Scientist: A phenylalanine sits in a loop just beyond three consecutive arginines on our target, a DUF1905 domain-containing protein from Novosphingobium.

The target sequence is: MTGEVHHFTTPLWRWQNESQGSWHFITVPSPVDEALSAHALMQRLELGRRRGFGAIKVRIQIGESQWDTSAFPLRDTGWAIPVSAKIRKAEALSEGDMVDVTLGF

The starting 84-residue minibinder is: NLEEVEEELLEAAEEAMKEVFPDDDSEDQFEDIKKLSLTDKIADFGAAFFISKKERDTSDPRVKNLIKVLDSLIKKLKELAAAQ

Computed backbone of the complex, before any changes:
């Protein structure tokens, strides 16, 4: 992971859907949330446009797992990052666990 | 075959996104998503499905259509992942 990185701890939360089952996310807390929002604004100014969902590409590490994914803006405040079943199995994560995250953008 | 169905669903999702977000650069973003692994595609489209259901006006027929297409796409991607 190169460039500026941010470290935080946040709970893993679950969203249940009748059709698609359970989805798991983390929320990026303050002050990293503000840094991510500033980064998103700079990208919009450089590109002249937003991505369709306002998503921002990030590099994330949880435990020994490191991968590229997207952070998605929430309506009010914050950013959500999905955590796949593959990662949850590899890192033994369950809903409600406090997750130590390293995030680069 | 399954890859042809995946591509058809990706095109439908792109078109549905354009109807909901007409001013966004959805074509570039879908090209980036297409390059992802099946696992990462499922995660990204799952987040998009969540955002559409929880964060948008689901009484809007354009939003309803986007949710429907994303649901079908995620199911297809899960089938492809299970076949590997």
């Amino acid at each position: 992971m190169t460039g500026e990185v941010h470290h935080f701890t946040t709970p893993l939360w679950r969203w249940q859907n009748e059709s698609q089952g359970s989805w798991h996310f983390i929320t990026v807390p303050s002050p990293v949330d503000e840094a991510l929002s500033a980064h998103a604004l700079m990208q919009r100014l450089e590109l002249g446009r937003r991505r369709g969902f306002g998503a921002i590409k990030v590099r994330i590490q949880i435990g020994e797992s490191q991968w590229d994914t997207s952070a998605f803006p929430l309506r009010d405040t914050g950013w959500a990052i999905p955590v796949s079943a593959k990662i949850r199995k590899a890192e033994a994560l369950s809903e409600g666990d406090m997750v130590d995250v390293t995030l680069g953008f | 075959n399954l890859e042809e169905v995946e591509e058809e669903l990706l095109e439908a999702a792109e078109e549905a996104m354009k109807e909901v977000f007409p001013d966004d650069d959805s074509e570039d973003q879908f090209e980036d998503i297409k390059k992802l692994s099946l696992t990462d595609k499922i995660a990204d489209f799952g987040a998009a499905f969540f955002i559409s259901k929880k964060e948008r006006d689901t009484s809007d027929p354009r939003v309803k259509n986007l949710i429907k297409v994303l649901d079908s796409l995620i199911k297809k991607l899960k089938e492809l992942a299970a076949a590997q």

Colleague: Every structure and binding change here is computed rather than measured. Each variant mutates the working design, meaning the best binder so far, and is compared with it.

Scientist: Does D to W at position 24, with A to M at position 47, leave binding better or worse?

Colleague: Neither; predicted binding is about equal, so the start stays. In the binder's loop, W24 keeps contact with target G52 but loses R51. On helix 3, M47 reaches beyond target F72 to F25 and P82. Loss and gain may cancel.

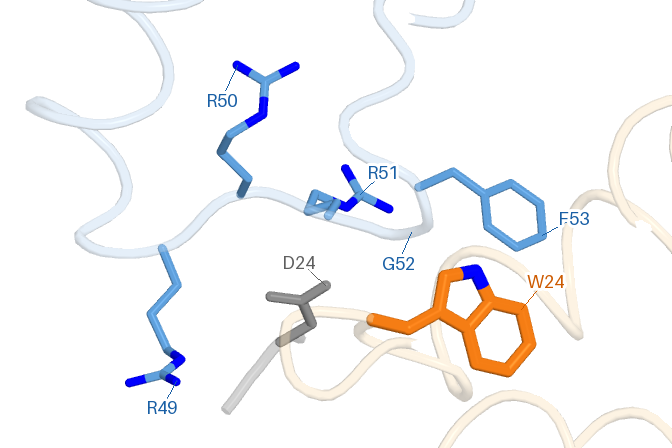
D to W at position 24, old side chain gray and new orange, with target R49 to F53 in blue. Throughout, dashed lines are the polar contacts of just the one model drawn; a bond that most other predictions lack is treated as absent in the text.

Scientist: How does D to P at position 40 alter the interaction?

Colleague: It is predicted to weaken. Binder D40 only grazes target D68, and the variant cannot be placed reliably. Proline may distort helix 3.

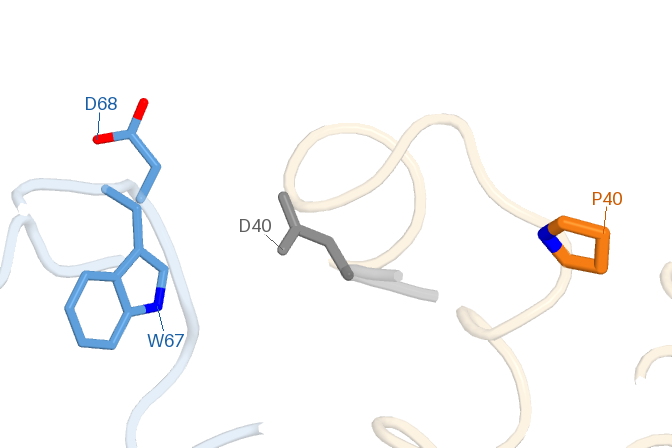
D to P at position 40, overlaid on the earlier pose, near target W67 and D68.

Scientist: I only have budget for improvements. Does A to N at position 48 qualify?

Colleague: It doesn't; predicted binding drops. This helix 3 alanine rests against target F53. Asparagine's placement is uncertain, but a larger, polar group probably suits that ring poorly.

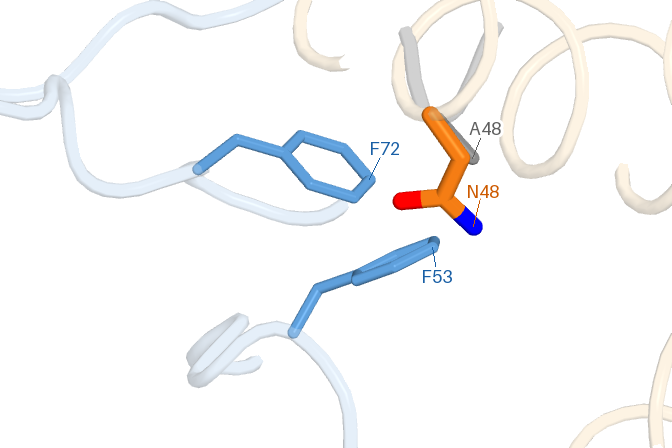
A to N at position 48, with target F53 and F72.

Scientist: True or false: E to W at position 55 changes binding very little.

Colleague: False; modelled binding deteriorates. On helix 3, E55 forms a salt bridge and hydrogen bonds with target R75. Tryptophan cannot pair with that charge, though its own pose is unresolved.

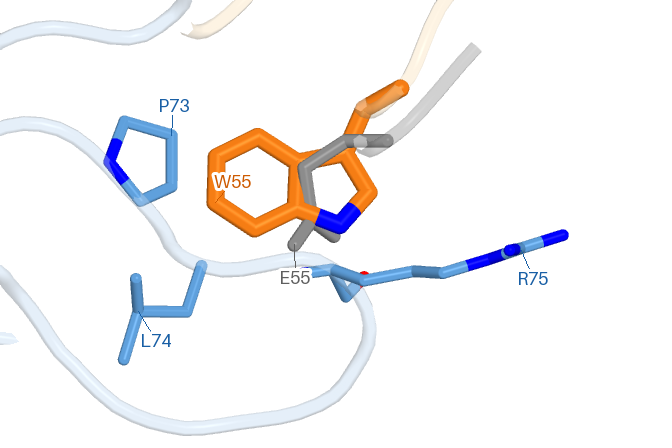
E to W at position 55, with target P73, L74 and R75.

Scientist: True or false: F to Q at position 21, with A to V at position 47, would boost affinity.

Colleague: False; expected affinity goes down. The binder's loop residue F21 lies against target F53, and A47 against target F72. With no dependable pose, either the lost ring or crowding by valine could be responsible.

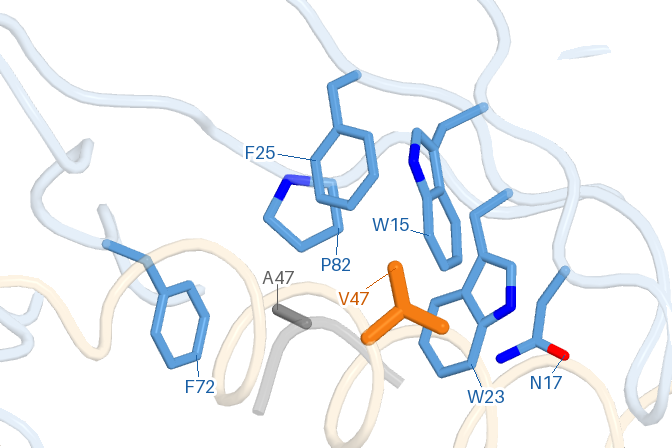
A to V at position 47, with target F25, F72 and P82.

Scientist: Should I prioritize F to N at position 21, with G to A at position 46?

Colleague: No; predicted binding falls, and the pose is uncertain. The ring facing target F53 goes again, but helix 3 also gains a methyl where glycine skimmed target W23, so neither mutation is isolated.

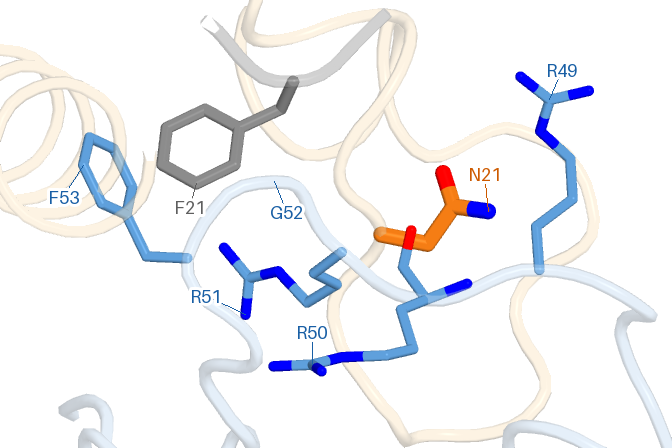
F to N at position 21, overlaid on the earlier pose, near target R49 to F53.

Scientist: Is binding better or worse with D to A at position 23 and I to H at position 51?

Colleague: Worse, in the prediction. The binder's loop loses an acid lightly touching target R49, and helix 3 loses a nonpolar partner for target F72. Either could matter; no reliable pose settles it.

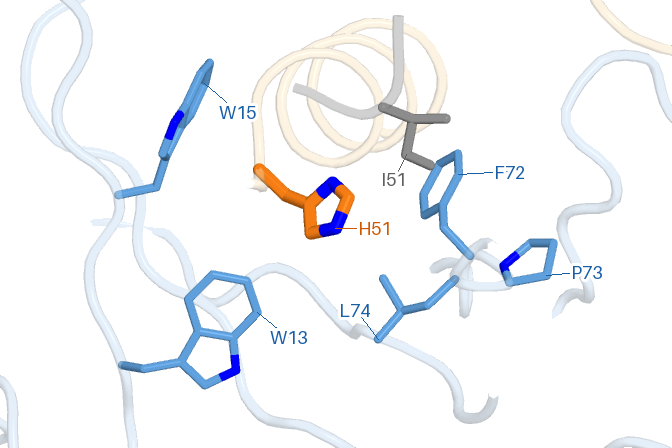
I to H at position 51, overlaid on the earlier pose, near target W13, W15 and F72.

Scientist: State how T to D at position 39 alters the interaction.

Colleague: The predicted interaction is greatly enhanced, and this becomes the working design. On helix 3, threonine hardly reached target S84, whereas aspartate contacts target K86, plausibly helped by opposite charges. Binder D24 also gains a hydrogen bond to the target's F53 backbone, and binder A43 meets target S84.

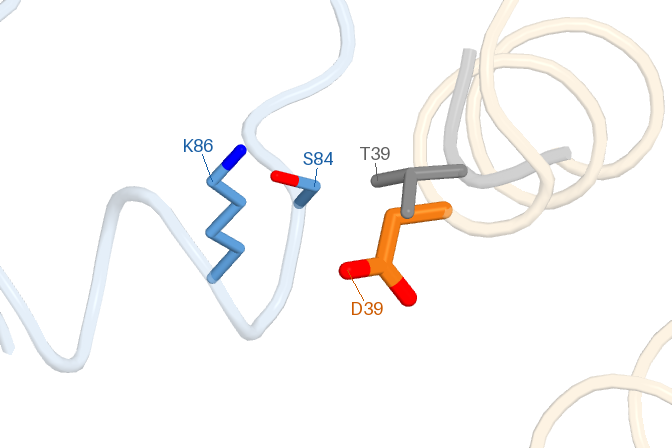
T to D at position 39, with target S84 and K86.

Scientist: Does D to Q at position 25 earn a place in my budget?

Colleague: It doesn't; computed binding drops sharply. This loop aspartate had a salt bridge with target R49 and a backbone hydrogen bond with target R50. Glutamine touches target R49 and R51 but makes neither bond, and binder D24 loses its salt bridge too, suggesting these acids support each other.

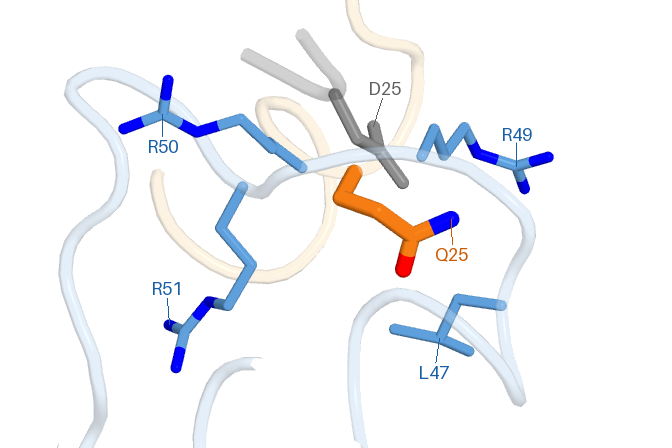
D to Q at position 25, with target R49, R50 and R51.

Scientist: True or false: S to V at position 26, with S to M at position 52, makes little difference.

Colleague: False; predicted binding improves, and both carry forward. Position 26, on helix 2, still only brushes target G52. On helix 3, methionine settles against target F53, which serine scarcely reached, and binder E27 gains a salt bridge with target R49. Covering the ring may help, but the mutations aren't separated.

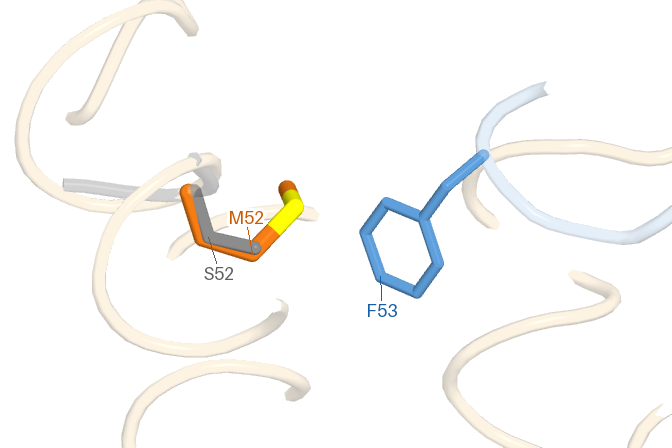
S to M at position 52, with target F53.

Scientist: True or false: D to Y at position 24 would raise affinity.

Colleague: False; predicted affinity declines. Tyrosine hydrogen bonds to target R50, but gives up aspartate's salt bridge there and its hydrogen bonds with target R49 and F53. This arginine-rich loop seems to prefer an acid.

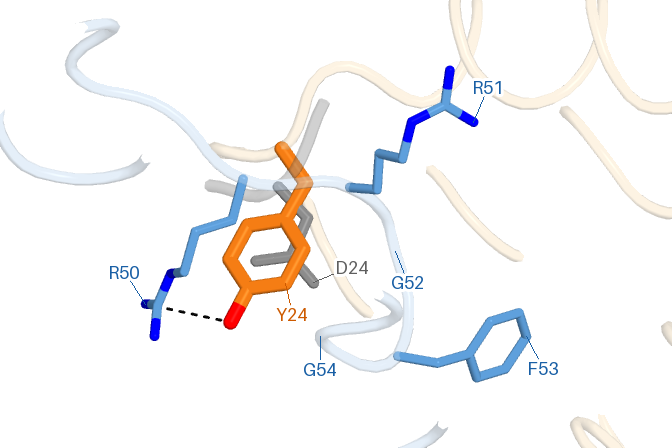
D to Y at position 24, with target R50 to G54.

Scientist: Should I prioritize D to Y at position 24 together with A to F at position 47?

Colleague: No; modelled binding falls steeply. The salt bridge to target R50 goes again, and binder F47 trades target P82 for A80. Tyrosine alone costs less, so phenylalanine probably crowds the space beside target F25 and F72.

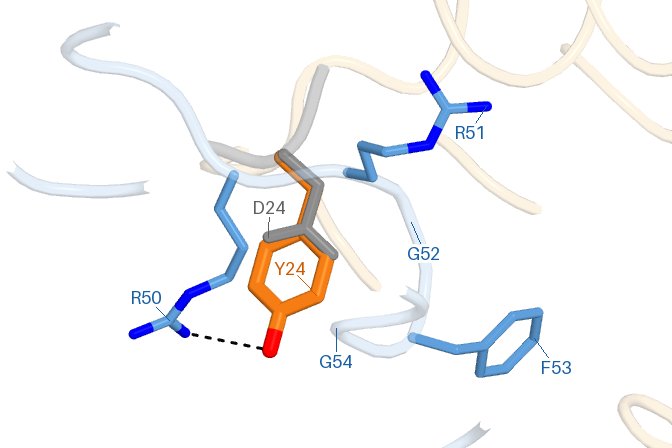
D to Y at position 24 in this paired variant, with target R50 to G54.

Scientist: Better or worse: D to M at position 24, with E to R at position 55?

Colleague: Far worse, as predicted. Methionine forfeits the salt bridge with target R50. Arginine hydrogen bonds to the target's P73 backbone instead of R75, and brings like charges together. Both may contribute.

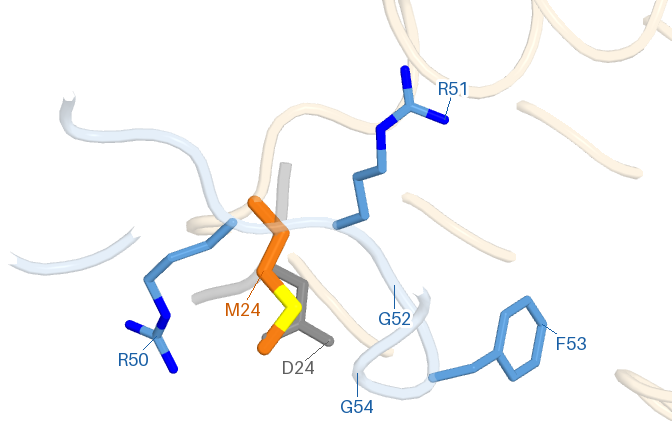
D to M at position 24, with target R50 to G54.

Scientist: How do I to A at position 42 and M to F at position 52 alter the interaction?

Colleague: The computed interaction is greatly diminished. On helix 3, alanine nearly loses isoleucine's contact with target W23, while phenylalanine still meets target F53. That points toward position 42 without proving it.

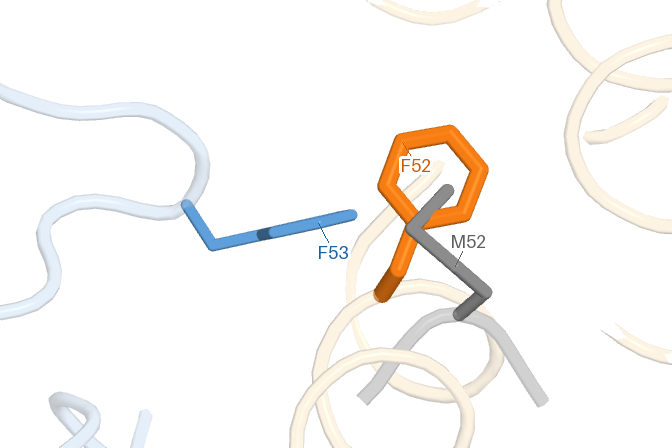
M to F at position 52, with target F53.

Scientist: Does D to L at position 24 qualify for my budget?

Colleague: It doesn't; predicted binding plunges. Leucine lies against target R50 and R51 without the salt bridge or hydrogen bonds. It is close to aspartate in shape, so lost charge and polarity are the likely cause.

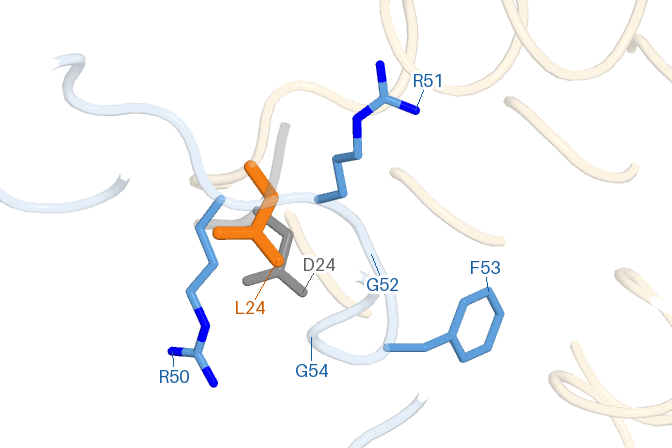
D to L at position 24, with target R50 to G54.

Scientist: True or false: V to L at position 26, with E to R at position 27, changes binding very little.

Colleague: True, in the prediction, so the working design stays. On helix 2, leucine remains marginal near target G52, and arginine drops the salt bridge with target R49, which appears dispensable.

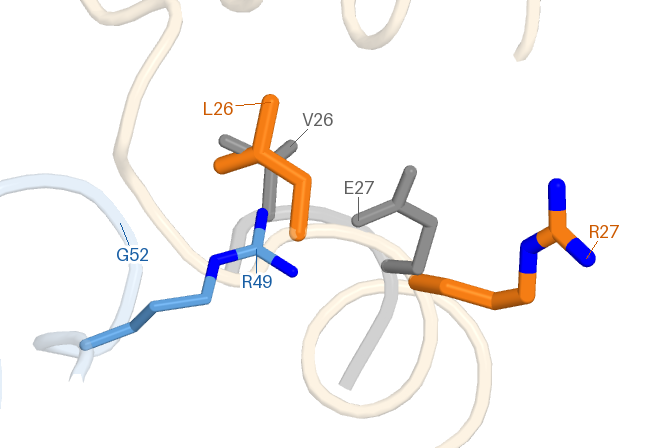
V to L at position 26 and E to R at position 27, with target R49 and G52.

Scientist: True or false: D to Y at position 44, with R to F at position 56, would boost affinity.

Colleague: True; expected affinity rises, and both are kept. On helix 3, tyrosine exchanges a hydrogen bond to target T69 for contact with target S70 and F72. Loop position 56 remains peripheral to target R75, but removing its positive charge may encourage the salt bridge that binder E55 regains there. Either mutation could deserve the credit.

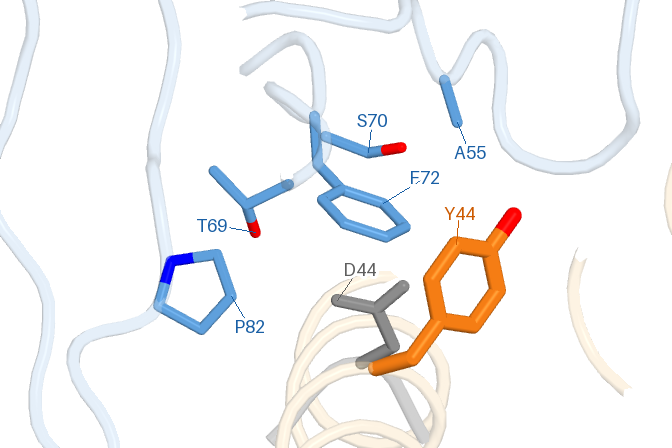
D to Y at position 44, with target T69, S70 and F72.

Scientist: Should I prioritize Q to L at position 29, with A to F at position 47?

Colleague: No; predicted binding falls a long way. On helix 2, leucine loses glutamine's hydrogen bond to the target's G52 backbone. Phenylalanine again swaps target P82 for A80, and binder I51 loses target F72. Crowding and the missing bond could both matter.

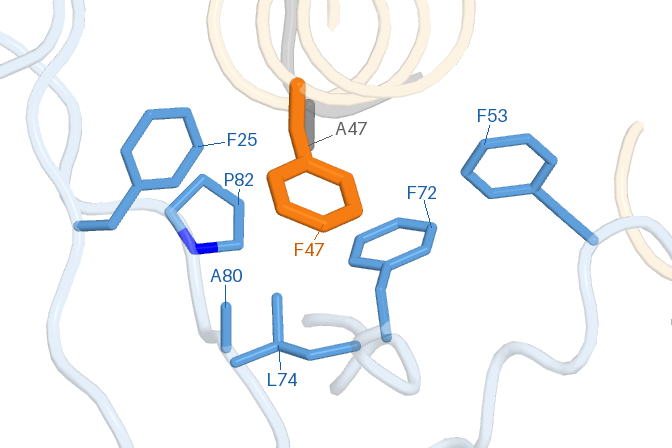
A to F at position 47, with target F25, F72, A80 and P82.

Scientist: Which design ranks best overall?

Colleague: The one carrying V26, D39, Y44, M52 and F56, predicted to bind far better than the start: NLEEVEEELLEAAEEAMKEVFPDDDVEDQFEDIKKLSLDDKIAYFGAAFFIMKKEFDTSDPRVKNLIKVLDSLIKKLKELAAAQ

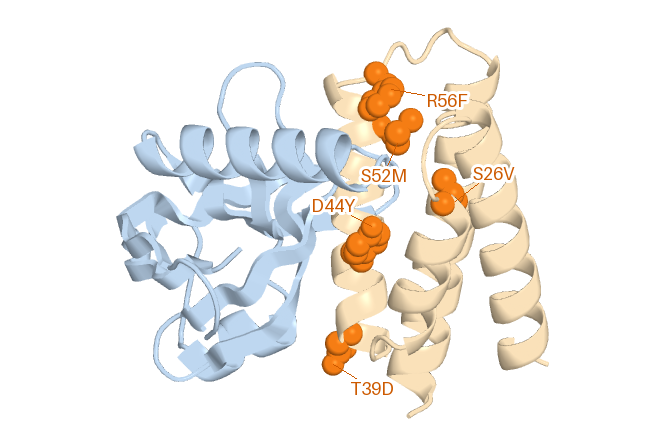
The final complex, target pale blue and binder pale orange, with side chains changed from the start as orange spheres.

Scientist: What does this target want from a binder?

Colleague: The predictions favor nonpolar cover for its aromatic rings: binder F21, A48 and M52 on target F53, binder Y44, A47 and I51 on target F72, and binder I42 on target W23. Binder F49 and F50 meet target W15, though no variant tests them.

Its basic residues favor acids: binder D24 and D25 beside target R49 to R51, and binder E55 at target R75. Binder D39 is favored too, although its contact with target K86 is absent from the final model. Binder Q29 supplies a hydrogen bond to the target's loop backbone.

On the binder, the predictions argue against removing those acids, or placing proline at 40, phenylalanine at 47 or asparagine at 48.